Shaping a nanobody interface against ribosomal protein bS16

A protein surface that mixes hydrocarbon, hydrogen-bonding groups and charges poses a chemical problem: a binder must cover the oily parts without leaving polar groups buried and unpaired. Here the surface is a largely helical face of small ribosomal subunit protein bS16 from Legionella pneumophila, and the candidates are a ranked series of nanobody variants. All structures and effects on binding come from a computational model's assessment of the interface, and none is measured.

Target sequence: MVVIRLSRAGAKKRPFYHMVVTDSRKRRDGNYIERIGYFNPVARGQEVKLHIDMDKMTHWQKVGAQLSDRVSALLKEHSKKSETAA

Starting nanobody: EVQLVESGGGLVQPGGSLRLSCAASRFSIRYFIMYWVRQAPGKGLEWVSEISWDGGDTKYPDSVKGRFTISRDNAKNTLYLQMNSLRPEDTAVYYCAAGLFRYSGSGGGSFDYRGQGTLVTVSS

Here is the predicted structure of the unmutated complex.
Amino acid sequence: MVVIRLSRAGAKKRPFYHMVVTDSRKRRDGNYIERIGYFNPVARGQEVKLHIDMDKMTHWQKVGAQLSDRVSALLKEHSKKSETAA
Amino acid sequence: EVQLVESGGGLVQPGGSLRLSCAASRFSIRYFIMYWVRQAPGKGLEWVSEISWDGGDTKYPDSVKGRFTISRDNAKNTLYLQMNSLRPEDTAVYYCAAGLFRYSGSGGGSFDYRGQGTLVTVSS
């Protein structure tokens, strides 16, 4: 099953996440099929908090990819705070 | 309070047209797949249309293909359904819905958000 999930990057006190496409059955070697975006929970000023490559996201939707619980929760919460795009 | 509010329903003669709108408030539809579903009297929910995040990919069942057009305007936070060549069997309450694209069995009954519905009656 193909799953879109967050992959932690950044420093311990400065979290940053890549949004990545994974195969949930192939966790060996831990590598991702591809990166399609990022989430910066500590974004400030002009920094973008959430970015998604919409073409890639649409492609994976068409082939049946699913969102992890963390990604689902993130998108729902983020959508409420960003009702109008900046 | 997250809301989806449908409008544009009403009474129309067979062969006529209606344009439904769905205004979202307190959340951005940008991150969701958007849907129209309908429920005819005494029937279950029927999927009517689906549109991808960016609006570039739309899907319809054969029962409405060629007559209905779904569209979205993420800047206005609004979803639309243009209904042409309406038939009496299109009479139903039409609901706007939003979902993330994870759908293990999550058709009409498993959406993250769904509106209150707008009644469309196609009758002489």

Numbering is sequential along each chain, with no antibody scheme. Every mutation is in one of the nanobody's binding loops, CDR1 to CDR3, and each candidate is made from the current lead, initially the starting nanobody.

Is D54→N + F101→N expected to damage binding to the target? It isn't; predicted binding improves, and this candidate becomes the current lead. In CDR3, F101 rests against target Q61, A65 and Q66, whereas N101 lies against target Q66 and L67 and hydrogen-bonds to the L67 backbone. In CDR2, N54 removes a negative charge near target D55. Either mutation could explain the gain.

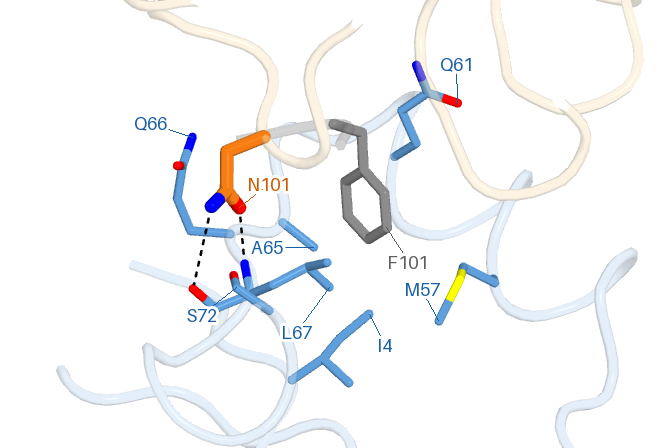
F101→N near target Q61, A65, Q66 and L67, with the old side chain gray, the new one orange and target residues blue. These views use one predicted model apiece and draw its polar contacts as dashes; the text counts only contacts that most of the models share.

What does R26→G + D112→Q do to predicted target engagement? Probably nothing, so the current lead stays. CDR1 position 26 only grazes the target with either residue. In CDR3, D112's salt bridge to target K76 becomes a hydrogen bond, which may be an adequate substitute, although binder Y31 and L100 lose some packing.

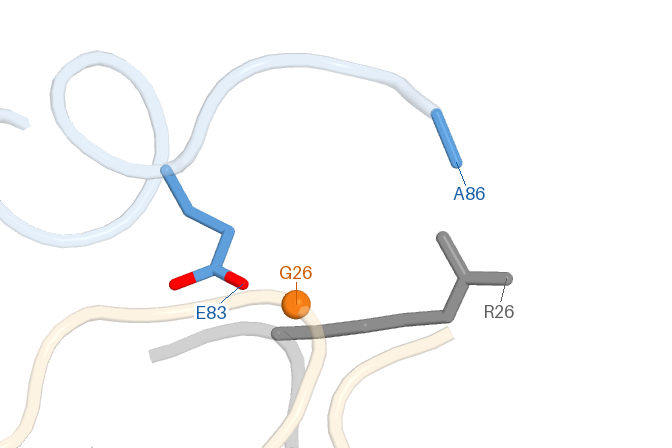
R26→G beside target E83 and A86.

Relative to the current lead, would Y113→E be expected to raise or lower binding? Neither; predicted binding is about the same, and the mutation is not kept. CDR3's Y113 skims target K76 and K80, and glutamate skims only K76, apparently too loosely for its charge to matter. Added packing by binder W53 brings no evident benefit.

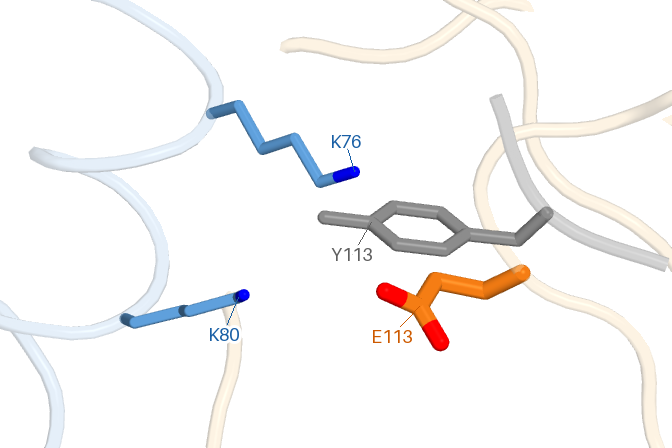
Y113→E beside target K76 and K80.

What is the binding outcome of R26→K + S28→Y + L100→F? No meaningful shift is predicted, and the current lead stands. In CDR1, K26 gains a backbone hydrogen bond with target K81, and Y28 leans on the same target residue while keeping the backbone bond to target S79. In CDR3, F100 retains leucine's contacts and adds target L67. Losses, including binder Y31's hydrogen bond to target H78, may offset these gains.

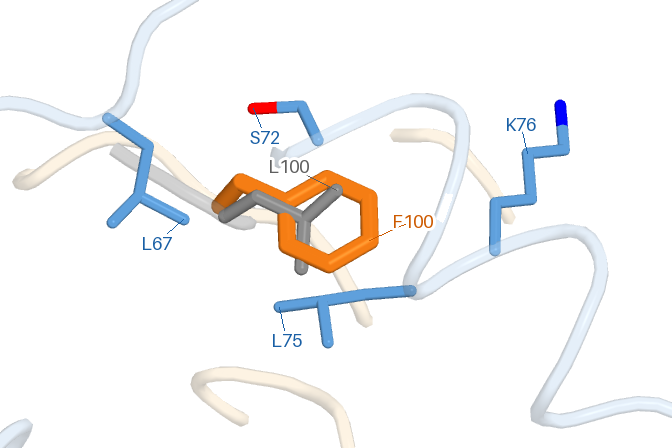
L100→F among target L67, S72, L75 and K76.

Is Y31→T + D57→L expected to harm binding? It is; predicted binding suffers, and the pair is dropped. CDR1's Y31 spreads across target I52, M54, L75, H78 and S79, but the shorter threonine reaches only M54. CDR2's D57 lies against target K62, while leucine finds no lasting partner. Both losses may contribute.

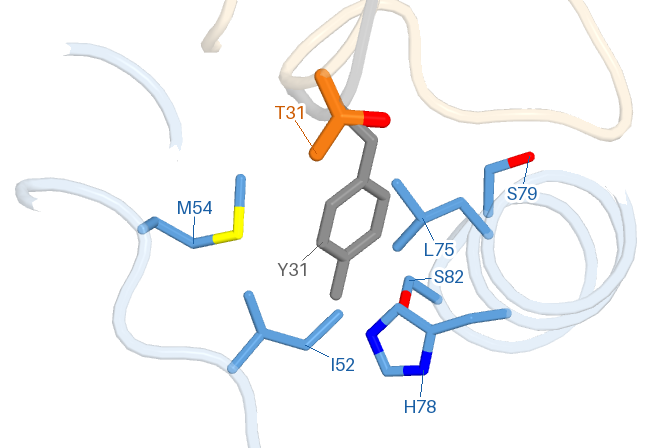
Y31→T among target I52, M54, L75, H78 and S79.

What is the predicted consequence of L100→D for target engagement? Probably a steep computed loss, so leucine stays. Binder L100 nestles against target S72, L75 and K76, and with aspartate the nanobody cannot be placed reliably. The likely cause is that a carboxylate is costly to strip of water and replaces hydrocarbon packing poorly, even beside a lysine.

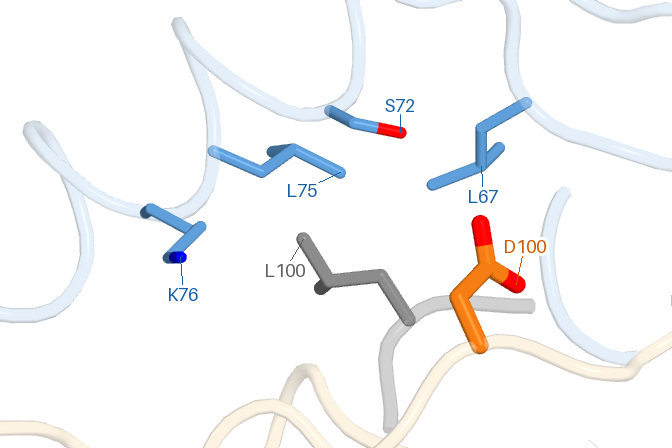
L100→D laid onto the current lead's pose, near target L67, S72, L75 and K76.

Would S52→A + D112→K be expected to raise or lower binding? A sharp drop is predicted, and neither mutation is kept. CDR2's S52 only brushes target T58 and Q61, whereas binder D112 pairs with target K76. Setting lysine against lysine is a plausible cause, but the variant has no dependable structure and the serine's share is unknown.

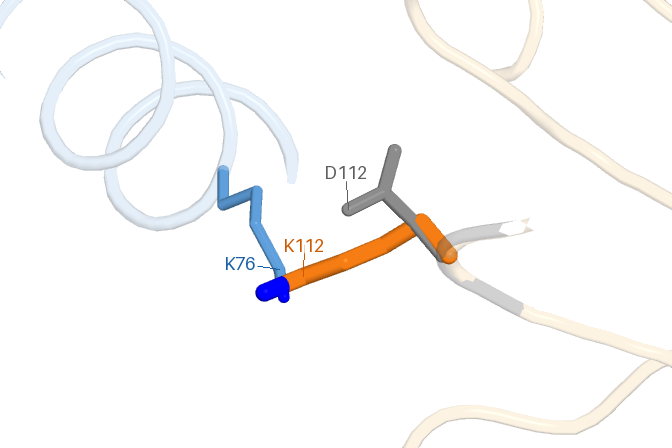
D112→K superimposed on the current lead's pose, beside target K76.

How does binding fare with Y31→S? A large reduction is predicted, with no well-defined complex, so tyrosine stays. Serine keeps a hydroxyl but lacks the ring that spans target I52, M54, L75, H78 and S79. This lone mutation suggests that broad packing at binder position 31 anchors the interface.

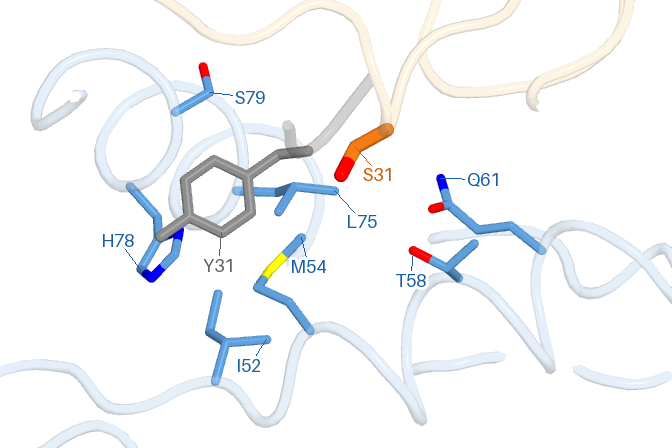
Y31→S with target I52, M54, L75, H78 and S79.

Does R26→D + N101→L + D112→W impair predicted binding? It does; modelled binding falls, and the candidate is set aside. Binder R26 is peripheral, but leucine cannot make N101's side-chain hydrogen bond to target L67, nor tryptophan D112's salt bridge to target K76. These explanations are tentative because the variant's placement is uncertain.

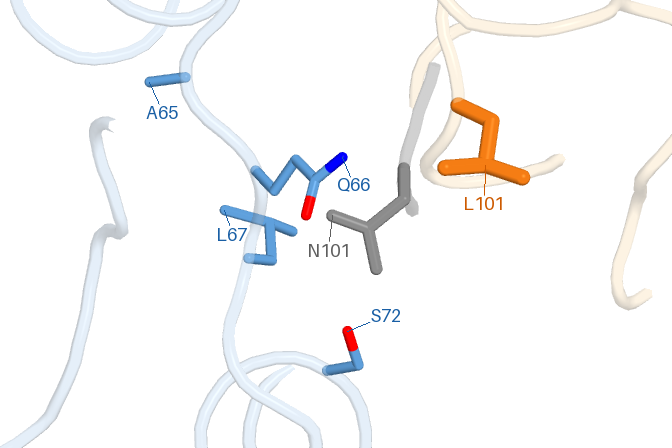
N101→L near target A65, Q66, L67 and S72.

How should target engagement respond to S52→R + N54→D? It is predicted to weaken, so the current lead remains. In CDR2, R52 makes only glancing contact, as serine does, and D54 loses asparagine's light touch on target D55 and T58. Binder Y31, I33 and D57 also lose packing. Arginine near target K62 and aspartate near target D55 may unsettle the loop through like charges.

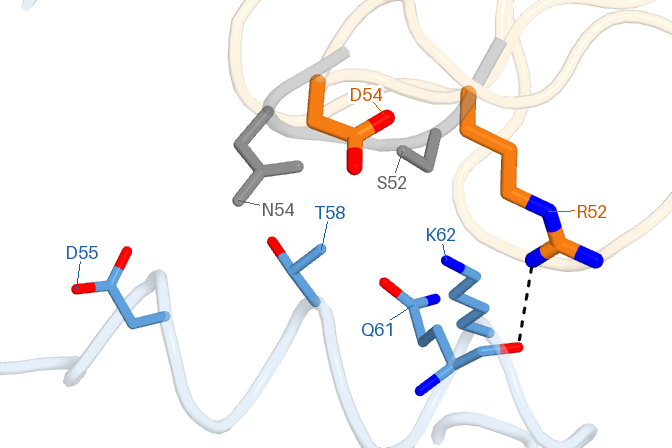
S52→R + N54→D near target D55, T58, Q61 and K62.

Compared with the current lead, would W53→S + N54→D be expected to bind more or less strongly? Far less, by prediction, and the pair is discarded. CDR2's W53 covers target M54, M57, T58 and Q61, and the variant finds no convincing fit. Giving up that cover while restoring a charge near target D55 may be too costly, though this does not show that serine alone is unsuitable.

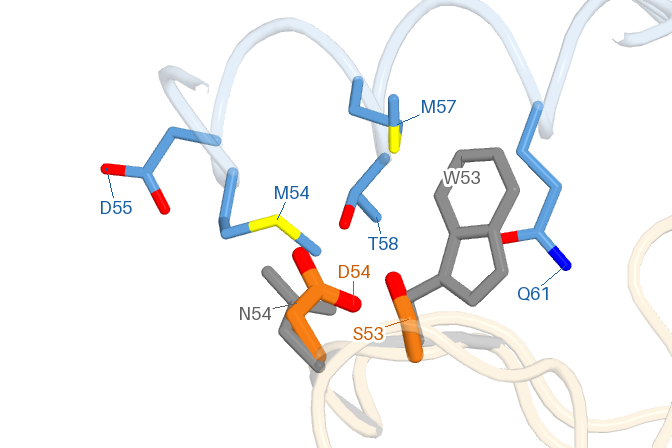
W53→S + N54→D laid onto the current lead's pose, with target M54, D55, M57, T58 and Q61.

What is the binding outcome of Y31→F + L100→H + N101→T? A large predicted reduction, so none is retained. Binder position 31 loses the hydroxyl available to target H78, position 100 brings a polar ring toward target L75, and position 101 loses the amide that bonds to target L67. With no trustworthy complex, their contributions cannot be separated.

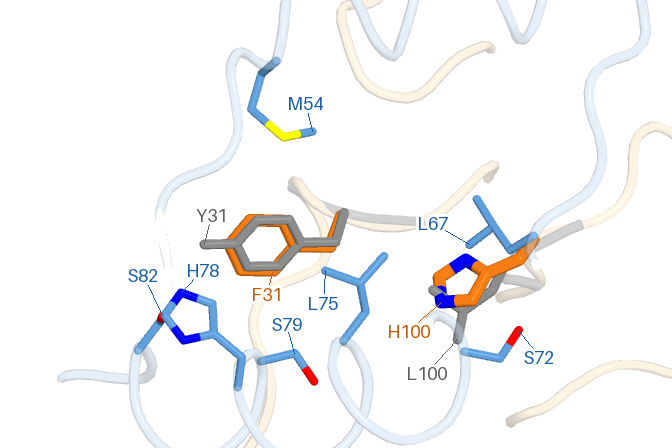
Y31→F + L100→H overlaid on the current lead's pose, near target M54, L67, L75 and H78.

Is W53→Q expected to damage binding? It isn't; predicted binding improves greatly, and Q53 joins the current lead. Glutamine still touches target M54, and it hydrogen-bonds to target T58 and Q61, which tryptophan merely covers. Binder L100's backbone also gains a bond to target Q61, while binder I33 loses its packing there. This part of the helix appears to reward polar partners more than bulk.

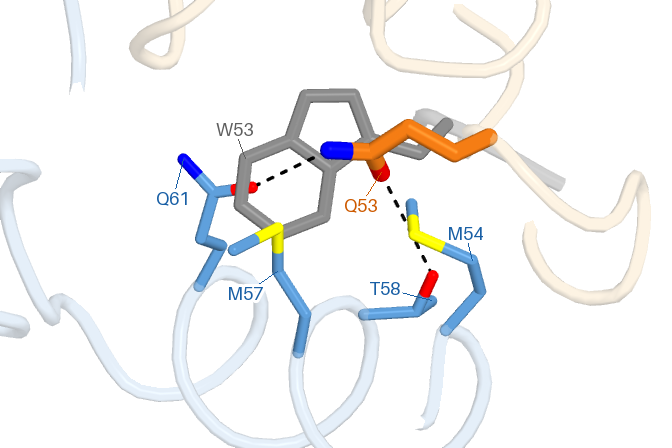
W53→Q among target M54, M57, T58 and Q61.

What does L100→N mean for target engagement? A steep loss is predicted, and leucine is kept. Asparagine is close to leucine in size, yet the variant has no settled binding position. Taken with the aspartate result, this suggests that the patch at target S72, L75 and K76 needs a nonpolar partner, and being uncharged is not enough.

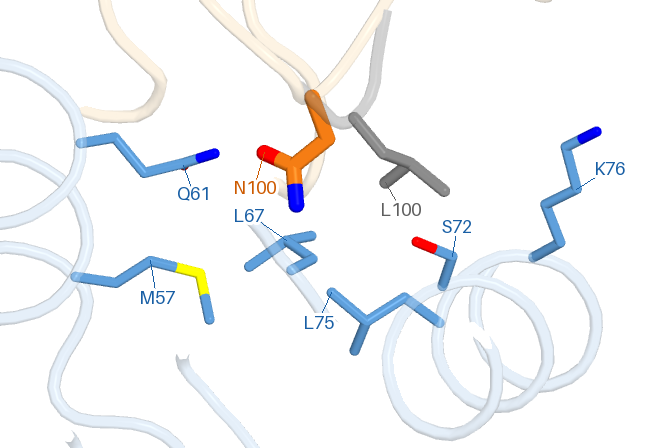
L100→N laid onto the current lead's pose, with target Q61, L67, S72, L75 and K76.

Would Y31→S + S52→H + N101→E be expected to raise or lower binding? Modelled binding falls greatly, leaving the current lead in place. No reliable complex emerges, and losing the tyrosine ring, already costly alone, may be sufficient explanation. Histidine could also crowd target T58, where binder S52 now sits, and glutamate cannot donate a side-chain hydrogen bond to target L67.

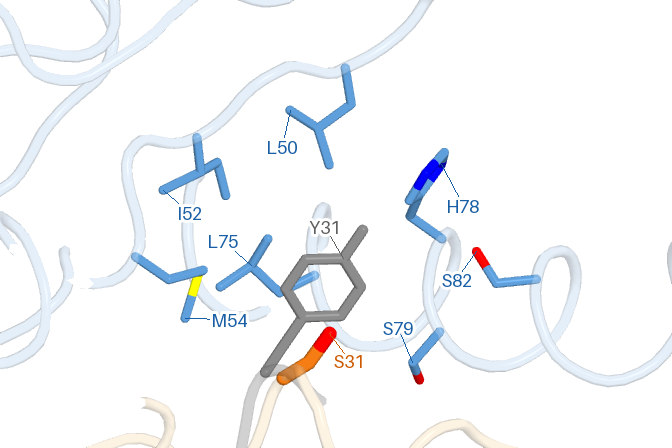
Y31→S superimposed on the current lead's pose, among target I52, M54, L75, H78 and S79.

What happens to binding with D57→G? A large reduction is predicted, and the mutation is rejected. In the current lead, D57 both lies against target K62 and forms a salt bridge with it. Glycine removes those contacts and may loosen CDR2, either of which could explain why the nanobody no longer adopts a clear position.

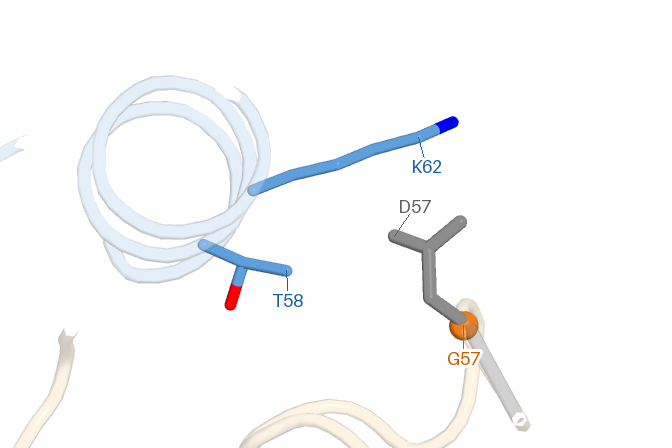
D57→G overlaid on the current lead's pose, beside target T58 and K62.

Is Y31→R + I33→L + L100→Y expected to harm binding? It is; predicted binding suffers badly, and the current lead holds. Arginine would bring a charge to the oily target residues I52, M54 and L75, and tyrosine would add bulk and a hydroxyl where binder L100 fits. CDR1's I33 only skims target Q61. The complex is too poorly defined to say which mutation matters most.

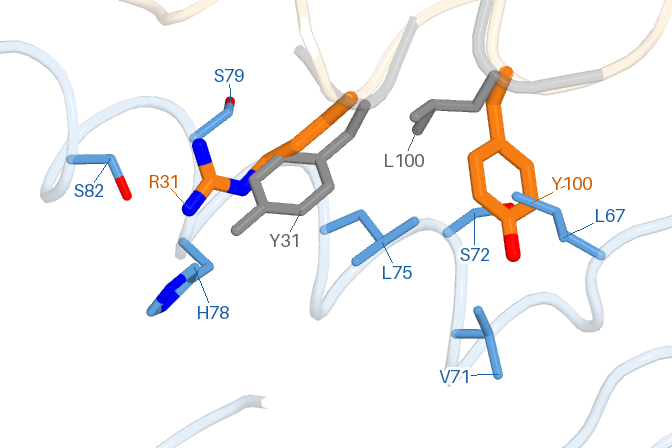
Y31→R + L100→Y laid onto the current lead's pose, near target L67, S72, L75, H78 and S79.

What is the consequence of D57→K + L100→T + Y113→R for target engagement? Much weaker engagement is predicted, and none is carried forward. The complex is uncertain, but binder K57 would face target K62, and binder R113 would approach target K76 and K80, all positively charged. Threonine would also offer target L75 less hydrocarbon than leucine does.

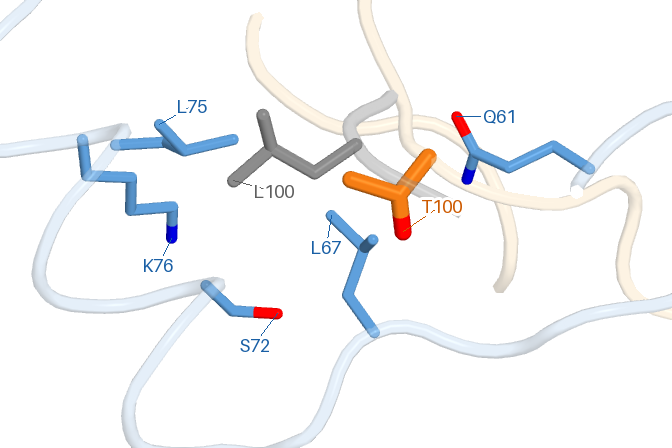
L100→T superimposed on the current lead's pose, with target Q61, L67, S72, L75 and K76.

Relative to the current lead, would Q53→S + D57→W + N101→S be expected to raise or lower binding? Predicted binding rises, and this candidate becomes the current lead. Binder S53 gives up glutamine's contacts with target M54 and T58 but hydrogen-bonds to target Q61 through both backbone and side chain. Binder W57 trades the salt bridge for packing against target Q61 and K62 and a hydrogen bond to the backbone of target T58. Binder V2, I33 and R102 also gain packing. Together these may outweigh the loss of binder N101's bond to target L67, which S101 only brushes, and of binder L100's backbone bond to target Q61. No single mutation can be credited.

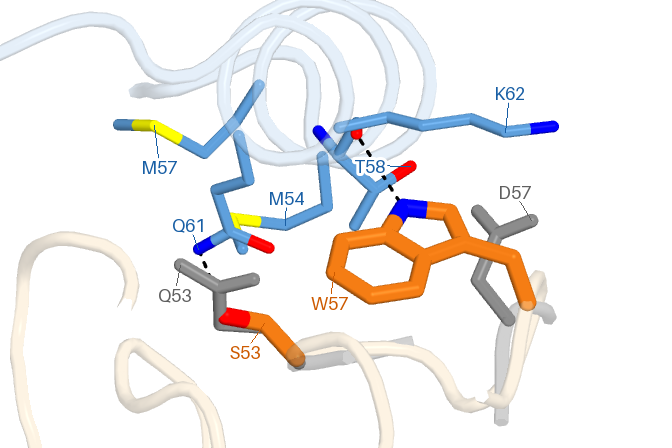
Q53→S + D57→W among target M54, M57, T58, Q61 and K62.

This candidate is the best of the series, with a confidently modelled interface and far better predicted binding than the starting nanobody, from which it differs by W53→S + D54→N + D57→W + F101→S.

Final nanobody: EVQLVESGGGLVQPGGSLRLSCAASRFSIRYFIMYWVRQAPGKGLEWVSEISSNGGWTKYPDSVKGRFTISRDNAKNTLYLQMNSLRPEDTAVYYCAAGLSRYSGSGGGSFDYRGQGTLVTVSS

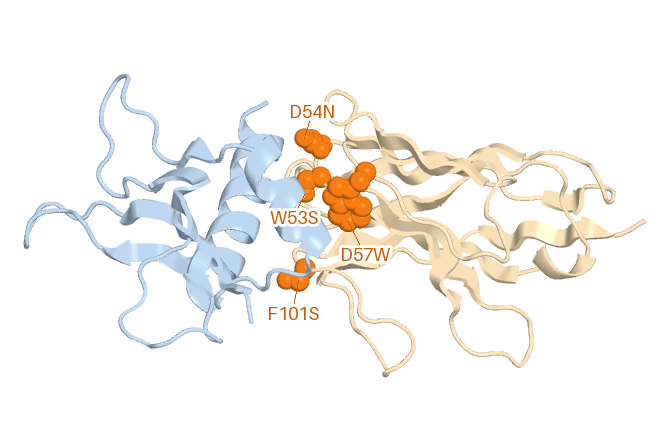
The whole final complex, with the target pale blue, the binder pale orange and the side chains that differ from the start as orange spheres.

The predictions favor a binder with two packing anchors. One is tyrosine at position 31, spread over target I52, M54, L75, H78 and S79. The other is a nonpolar side chain at position 100, against target L67, S72, L75 and K76; leucine serves, and phenylalanine appears tolerated in one combination.

Around target T58, Q61 and K62, they favor hydrogen-bonding partners from CDR2: glutamine at position 53 or, in the final combination, serine, with a neutral asparagine at position 54 beside target D55. Position 57 appears to need a side chain that engages target K62, whether by aspartate's charge or tryptophan's broad face. In CDR3, the leading candidates carry asparagine or serine at position 101, though neither is tested alone, and aspartate at position 112 pairs with target K76, where glutamine may also do.

The clearest things to avoid are a small side chain at binder position 31, a polar or charged one at position 100, and glycine at position 57. Less directly, the combined mutations argue against lysine at binder positions 57 and 112, facing target K62 and K76, and against aspartate at position 54, near target D55.